Engineer: The target is a DUF1918 domain-containing protein from Mycolicibacterium.

Target sequence: MKERRYNGFEYIDVEDYEIGDRVIARYDAHLGPGKIVDVRDVCGVDLYIVKFDDPGRADGGYTDDALKRARTAGG

Starting antibody Fv, numbered sequentially along each chain: VH: EVQLVQSGAEVKKPGDSLKISCKGSGYFSTSEYIGWVRQKPGKGLEWMGIIRPSRSNIRYSPSSLGQVSISVDKSISTAYLQWSSLKASDTAMYYCARMSFGGPSPYGSLLFDYWGQGTLVTVSS VL: QSVLTQPPSVSAAPGQKVTISCSGSNSNFGSYSVSWYQQLPETAPKLLIYENNKRPSGIPDRFSGSKSGTSATLGITGLQTGDEADYYCGTTDSSLKASVFGTGTKVTVL

Backbone model:
Amino acid sequence: MKERRYNGFEYIDVEDYEIGDRVIARYDAHLGPGKIVDVRDVCGVDLYIVKFDDPGRADGGYTDDALKRARTAGG
Amino acid sequence: EVQLVQSGAEVKKPGDSLKISCKGSGYFSTSEYIGWVRQKPGKGLEWMGIIRPSRSNIRYSPSSLGQVSISVDKSISTAYLQWSSLKASDTAMYYCARMSFGGPSPYGSLLFDYWGQGTLVTVSS
Amino acid sequence: QSVLTQPPSVSAAPGQKVTISCSGSNSNFGSYSVSWYQQLPETAPKLLIYENNKRPSGIPDRFSGSKSGTSATLGITGLQTGDEADYYCGTTDSSLKASVFGTGTKVTVL
């Protein structure tokens, strides 16, 4: 499924993620790629914890709609 | 701007059914989550549950599980809170609110950044 | 019933500072950030502070927040009569698997 933006209660297409997946923060792509290292339950919402490849970046927490899969090199 | 407009006040008797509504409008691009919050007369705020409209995922608070139903009709951008049989102890102000994370913190908690005006439900014999 | 405890009331003269404490536990503040809400008389709550110490747009900087260990604090400086309201802390509790609010604090301007 592909990304769609919400307007009101319209839903956003999201991918299913798991620990170990390589991702980019959709709205902060300048942080570069990272790996999902944990999933926290926040009131029934999964918060994915991302450790970025750049060691100078602090870990981040993202919902599935704020992530996209990182491209592999050479593809 | 994000707005949540709730249905009007209700006066009911014990045993009545009731469905109250929360209509969203404006730009919701940063969060789709809607929560319900109860405030009994003279008391504090109590979270009742959250719904993710796009997947119809629901989490209820322990005190609300089995007592109320949360639902959504996406075609009209409206969330609902529903009782099959009201009790006098259901007398309260009911708020809907948008729940969101404030940023990409790994220690984030959901916060309530836009609130409806409230629906007063009075249940008395 | 609430896992977050606040003093029932605080008061001070106009222009002074008040602080409102919120006592939690390892299952909430030990793992999650705090938010704070203002409820003016006869109105819906409004977000004042999120992620421990951040202010949404439109909230003046005389409102401040902090969290240390299992406690959180809201500070209000330059107290005004328009600040008379109930104030609630909020967070997530992992044991209840729920969002939780504090017991609430009434601020009175003398």

Analyst: Every structure and change in binding here is computed, not measured.

Engineer: Does heavy-chain Thr30 to Lys weaken or strengthen the grip?

Analyst: It is predicted to weaken it greatly. Thr30 has no steady contact, and lysine only grazes target Asn7 and Asp65. Heavy-chain Leu110 trades target Val45 for Cys43, which light-chain Thr92 loses, so the cost may be indirect. We keep the starting design.

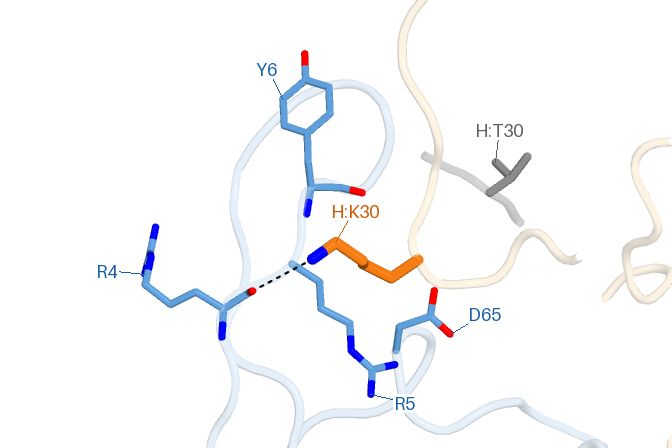
Heavy-chain Thr30 to Lys near target Arg5, Tyr6 and Asp65, with the old side chain gray, the new orange and target residues blue. Here and below, any dashes link polar atoms that lie close in one sampled model; only those that persist from model to model count as bonds in the text.

Engineer: Do heavy-chain Ile50 to Leu and Gly108 to Ile together do anything to binding?

Analyst: Yes, they weaken predicted binding and are dropped. Glancing contacts become closer ones, Leu50 with target Val45 and Ile108 with Leu47. But the binder shifts, and in CDR-H3, Pro104 loses target Gly61 and Tyr62 while Pro106 loses its hydrogen bond to Arg40. Neither edit can be blamed individually.

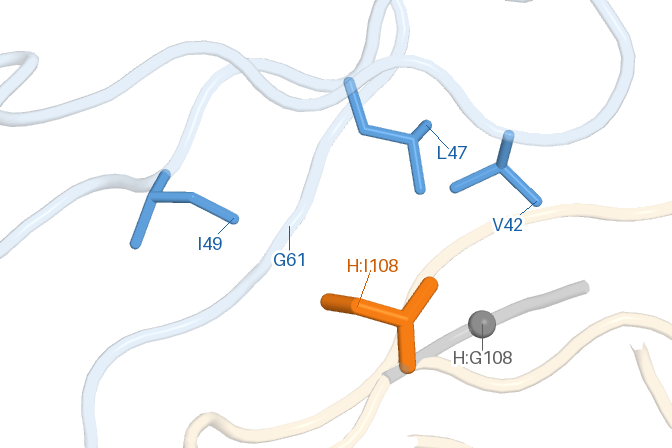
Heavy-chain Gly108 to Ile near target Val42, Leu47 and Ile49.

Engineer: Does heavy-chain Gly108 to Ser alone make the binder stick better?

Analyst: No, modelled binding stays roughly where it was, so glycine remains. Both residues merely brush target Val42 and Leu47, suggesting that a small side chain fits but adds little.

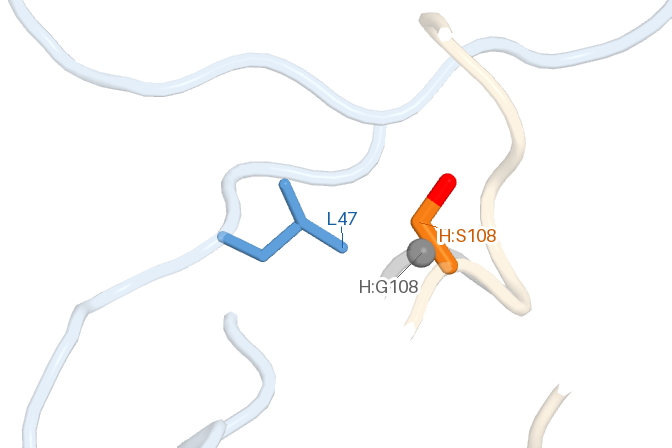
Heavy-chain Gly108 to Ser beside target Leu47.

Engineer: Will heavy-chain Pro106 to Leu let the binder engage more strongly?

Analyst: No, far less strongly in the prediction. Leucine preserves the backbone hydrogen bond to target Arg40 and the contacts with Ile49, Asp59 and Gly60. However, the bond to Gly61 moves from heavy-chain Pro104 to Ser105, and light-chain contacts with target Arg40 and Val42 are lost. Proline stays, and its rigid ring probably shapes this loop.

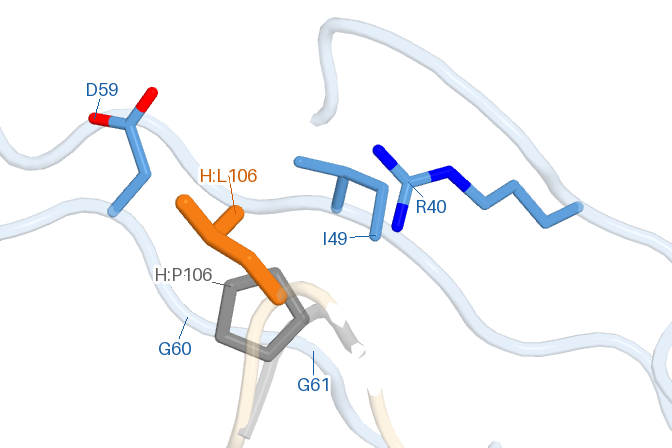
Heavy-chain Pro106 to Leu among target Arg40, Ile49, Asp59 and Gly60.

Engineer: What is the expected affinity change for heavy-chain Gly108 to Ser with light-chain Thr92 to Ser?

Analyst: None to speak of is predicted, and neither is kept. Ser108 again makes only faint contact. Ser92 loosens threonine's hold on target Val42 and Cys43, but light-chain Tyr32 and heavy-chain Leu110 pick those up, perhaps compensating.

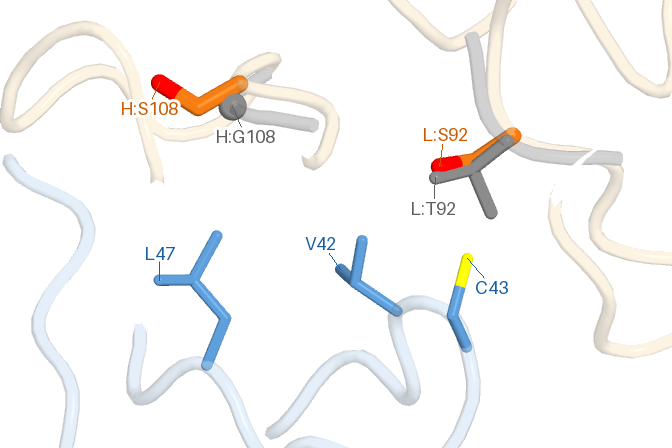
Light-chain Thr92 to Ser and heavy-chain Gly108 to Ser near target Val42, Cys43 and Leu47.

Engineer: Do heavy-chain Arg59 to Tyr and Phe101 to Trp weaken or strengthen the grip?

Analyst: Neither, the computed grip is essentially unchanged. Tyr59 gives up the salt bridge to target Asp41, and Trp101 retains Val42 and Leu47 but loses Val45 and Thr63. The binder repositions, gaining a salt bridge from heavy-chain Glu32 to target Arg5 that may help offset this. We leave both out.

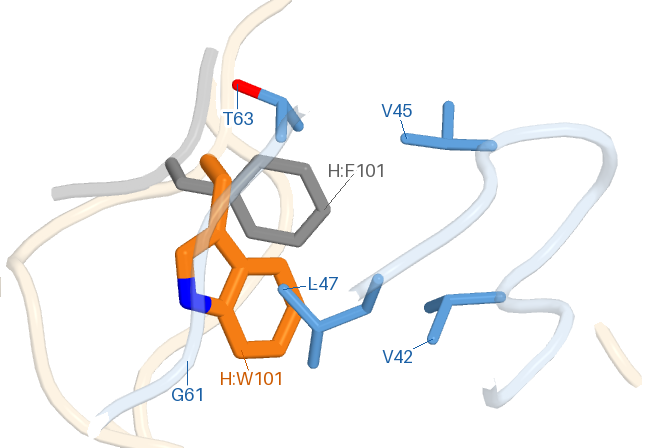
Heavy-chain Phe101 to Trp near target Val42, Val45, Leu47 and Thr63.

Engineer: Does heavy-chain Leu110 to Met do anything to binding?

Analyst: Yes, it sharply weakens modelled binding. Leucine rests against target Val42 and Val45, whereas methionine finds no lasting contact and the binder shifts. Both are hydrophobic, so leucine's branched shape seems to matter, and we retain it.

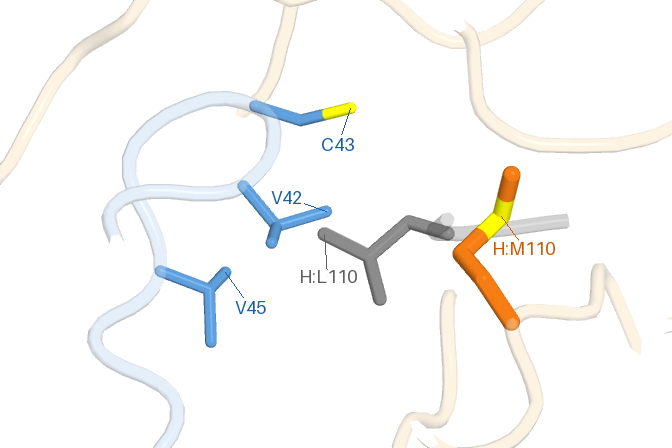
Heavy-chain Leu110 to Met near target Val42, Cys43 and Val45.

Engineer: Do heavy-chain Tyr27 to Trp and Tyr33 to Phe make it stick better?

Analyst: No, predicted binding holds about level, so both tyrosines stay. Trp27 turns a faint touch on target Tyr6 into packing against Tyr6 and Gly8, without evident benefit. Phe33 meets target Val45 as tyrosine does, suggesting that this contact needs no hydroxyl.

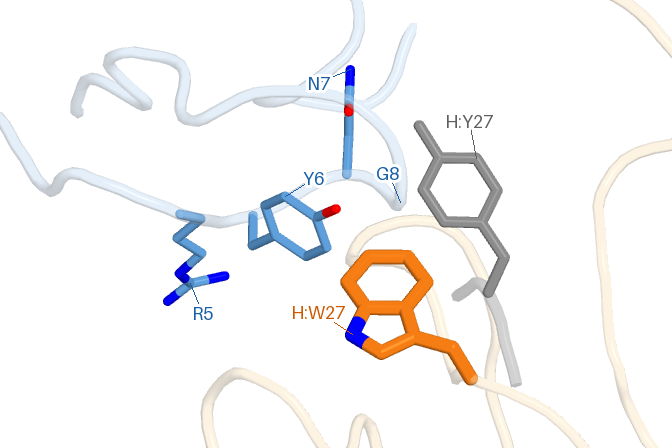
Heavy-chain Tyr27 to Trp beside target Tyr6 and Gly8.

Engineer: Will light-chain Ser31 to Leu give stronger engagement?

Analyst: No, it is expected to be weaker, and serine stays. Its backbone hydrogen bond to target Arg40 dwindles to a glancing contact, and CDR-H3 loses target Asp59, Gly61 and Tyr62. A bulky, oily side chain may sit poorly beside this arginine.

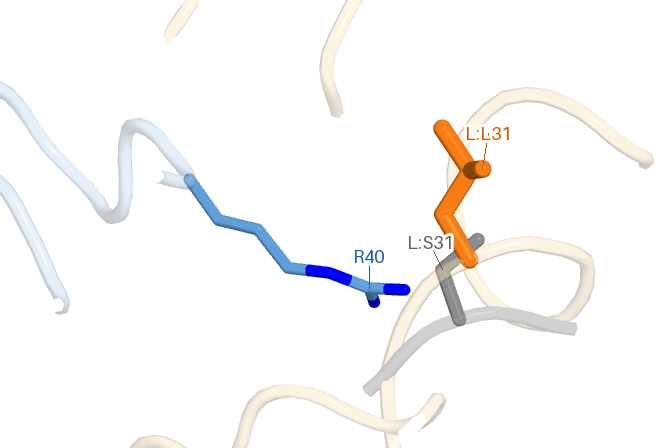
Light-chain Ser31 to Leu beside target Arg40.

Engineer: What affinity change is expected for heavy-chain Pro104 to Tyr?

Analyst: A predicted increase, making this the best design so far. Both residues form a backbone-to-backbone hydrogen bond with target Gly61 and lie against Tyr62, but the aromatic ring plausibly offers Tyr62 a broader surface. Heavy-chain Arg55 also gains a salt bridge to target Glu3.

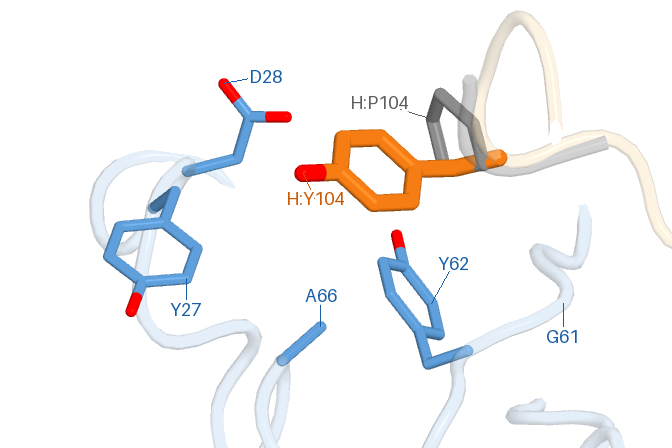
Heavy-chain Pro104 to Tyr near target Tyr27, Gly61 and Tyr62.

Engineer: With Tyr104 carried forward, does heavy-chain Ile50 to Ser weaken or strengthen the grip?

Analyst: It weakens the modelled grip, so isoleucine stays. Ile50 only skims target Cys43 and Val45, and serine only Cys43. Yet heavy-chain Trp47, Arg59 and Phe101 lose target Cys43, Gly44 and Val45 respectively, suggesting that isoleucine props up its neighbours.

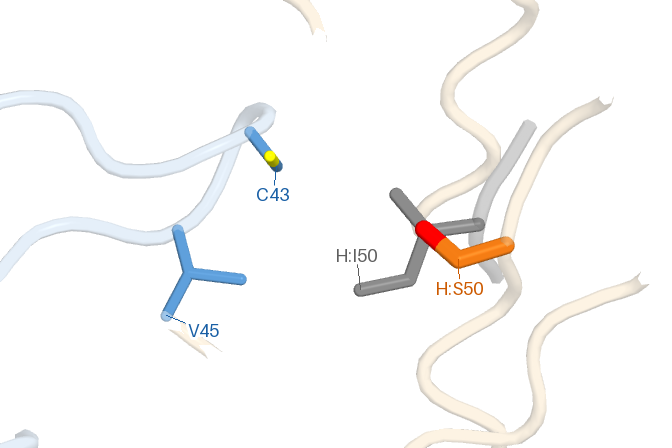
Heavy-chain Ile50 to Ser near target Cys43 and Val45.

Engineer: Does heavy-chain Ser105 to Tyr do anything to binding?

Analyst: Yes, it is predicted to weaken it severely and is dropped. Serine brushes target Leu47 and Gly61. Tyrosine gains a backbone hydrogen bond with Gly61, but the binder moves and heavy-chain Phe101 loses target Val45. The ring may be too large here.

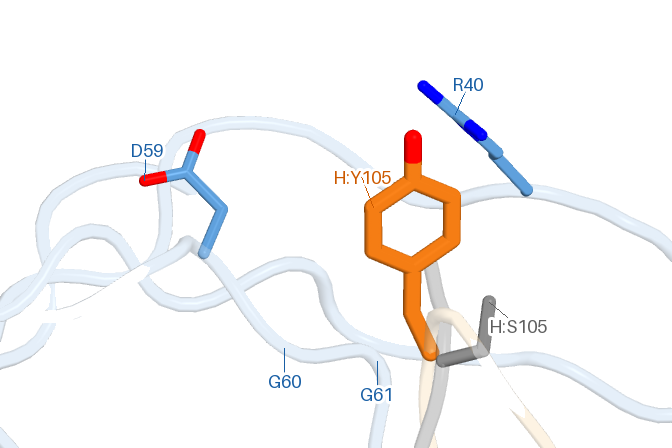
Heavy-chain Ser105 to Tyr near target Arg40, Asp59, Gly60 and Gly61.

Engineer: Does light-chain Tyr32 to Phe make it stick better?

Analyst: No, computed binding is much the same, and tyrosine remains. Either ring lies against target Arg40, so the hydroxyl appears dispensable in this design.

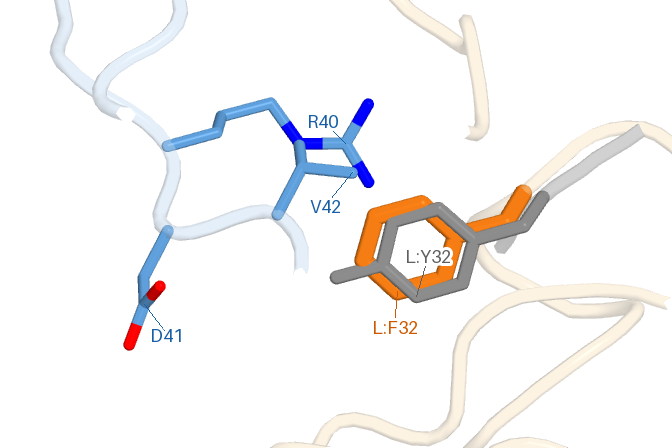
Light-chain Tyr32 to Phe beside target Arg40, Asp41 and Val42.

Engineer: Will heavy-chain Tyr104 to Met with Tyr107 to Asn engage more strongly?

Analyst: No, less strongly by prediction, so both are dropped. Met104 preserves the contacts with target Gly61 and Tyr62, and Asn107 turns a faint touch on Arg40 into a hydrogen bond. Those contacts don't explain the decline, and losing either ring could be responsible.

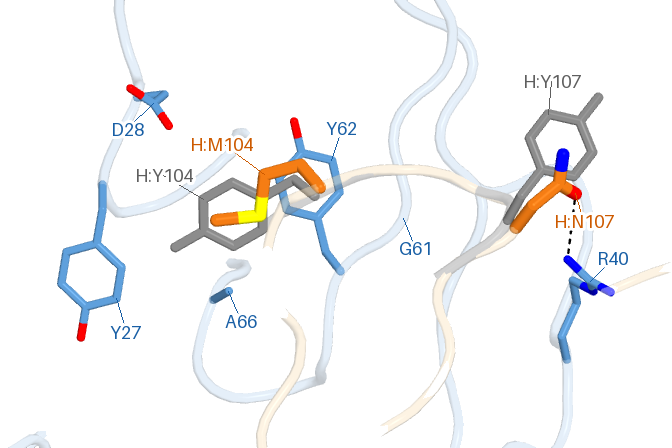
Heavy-chain Tyr104 to Met and Tyr107 to Asn near target Arg40, Gly61 and Tyr62.

Engineer: What affinity change is expected for heavy-chain Arg59 to Trp with Pro106 to Gln?

Analyst: A large predicted decrease, and neither is kept. Trp59 still meets target Cys43 and Gly44 but cannot pair with Asp41. Gln106 loses Arg40, Ile49 and Gly60, only grazing Ala58 and Asp59. That fits a need for proline, although this candidate cannot separate the edits.

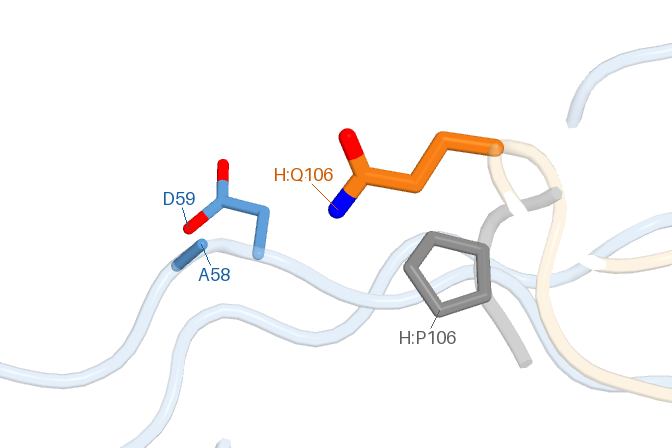
Heavy-chain Pro106 to Gln near target Ala58 and Asp59.

Engineer: Do heavy-chain Tyr33 to His and Ser54 to Arg weaken or strengthen the grip?

Analyst: Neither, the predicted grip hardly moves, so we leave them out. His33 preserves the contact with target Val45. Arg54 replaces serine's hydrogen bond to target Arg5 with salt bridges to Asp16 and Asp64, but puts positive charge beside Arg5. Heavy-chain Arg52 and Arg55 lose their bridges to target Asp64 and Glu3, so gains and losses may cancel.

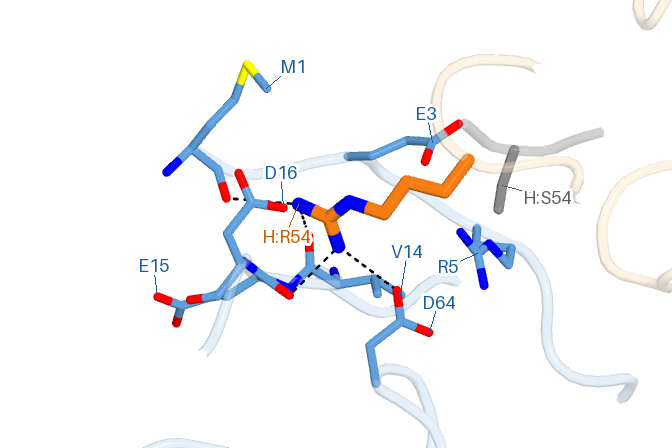
Heavy-chain Ser54 to Arg among target Arg5, Glu15, Asp16 and Asp64.

Engineer: Do heavy-chain Arg55 to Thr and Arg59 to Asn do anything to binding?

Analyst: Yes, they strengthen predicted binding, giving a new best design so far. Arg55 bridges to target Glu3, Asp16 and Asp64 but sits near the like-charged Arg5, which threonine simply rests against. Asn59 exchanges the Asp41 salt bridge for a hydrogen bond to the Cys43 backbone, still contacting Cys43 and Gly44. Reduced repulsion and the new bond may outweigh the lost bridges, though the credit belongs to the pair.

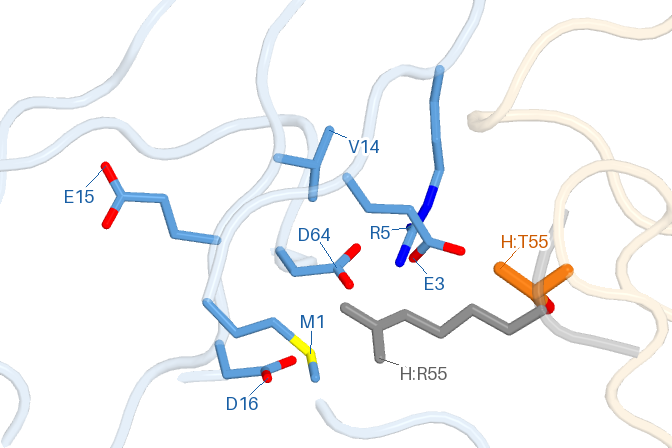
Heavy-chain Arg55 to Thr near target Glu3, Arg5, Asp16 and Asp64.

Engineer: On that design, does light-chain Thr92 to Val make it stick better?

Analyst: No, modelled binding becomes much worse, so threonine stays. Both contact target Val42, but heavy-chain Asn59 and Tyr104 lose their hydrogen bonds to target Cys43 and Gly61, and Phe101 loses Leu47. Since serine was tolerated in an earlier pair, the hydroxyl may help organize the site.

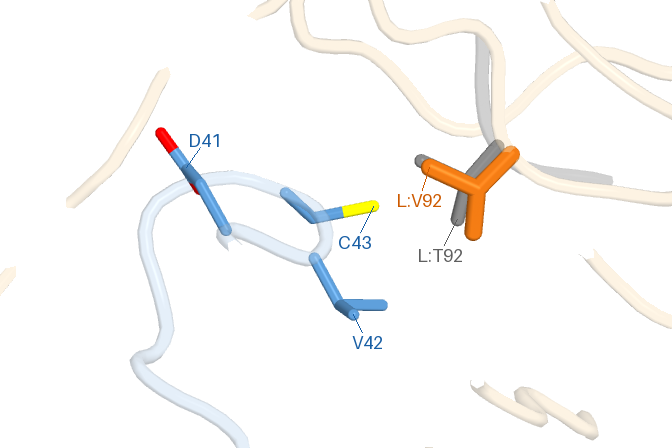
Light-chain Thr92 to Val near target Asp41, Val42 and Cys43.

Engineer: Which design is best overall?

Analyst: The one carrying heavy-chain Pro104 to Tyr, Arg55 to Thr and Arg59 to Asn. It is predicted to bind far better than the start, with a confidently modelled interface.

Final sequence: VH: EVQLVQSGAEVKKPGDSLKISCKGSGYFSTSEYIGWVRQKPGKGLEWMGIIRPSTSNINYSPSSLGQVSISVDKSISTAYLQWSSLKASDTAMYYCARMSFGGYSPYGSLLFDYWGQGTLVTVSS VL: QSVLTQPPSVSAAPGQKVTISCSGSNSNFGSYSVSWYQQLPETAPKLLIYENNKRPSGIPDRFSGSKSGTSATLGITGLQTGDEADYYCGTTDSSLKASVFGTGTKVTVL

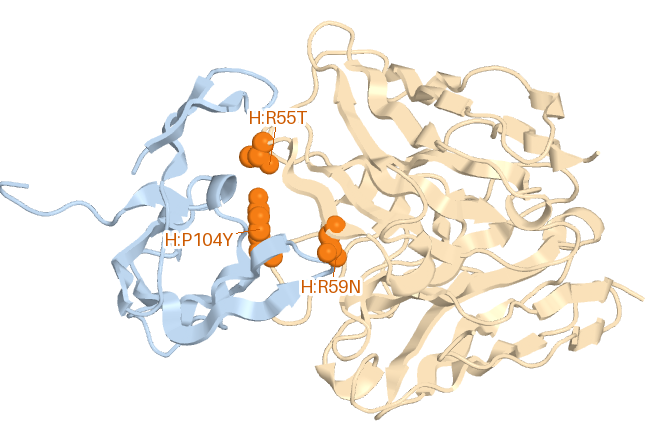
The final complex, with the target pale blue, the binder pale orange and the changed side chains as orange spheres.

Engineer: What does this target want from a binder?

Analyst: The predictions favor well-fitted hydrophobic cover for target Val42, Cys43, Val45 and Leu47, supplied by heavy-chain Phe101, Leu110, Trp47 and a ring at 33, with Ile50 in support. In CDR-H3 they favor Tyr104 against target Tyr62, Pro106 beside Arg40 and Ile49, and small residues at 105 and 108.

They also favor heavy-chain Thr30 and the neutral pair Thr55 and Asn59, with Arg52 bridging to target Asp64 and Asp65. The light chain does best with Ser31 beside target Arg40, an aromatic ring at 32 and a small hydroxyl-bearing residue at 92.

Avoid replacing heavy-chain Pro106 or Leu110, or adding bulk at heavy-chain 105 or light-chain 31. More positive charge near target Arg5 brings no predicted gain, and a new contact seems to help little when it displaces existing ones.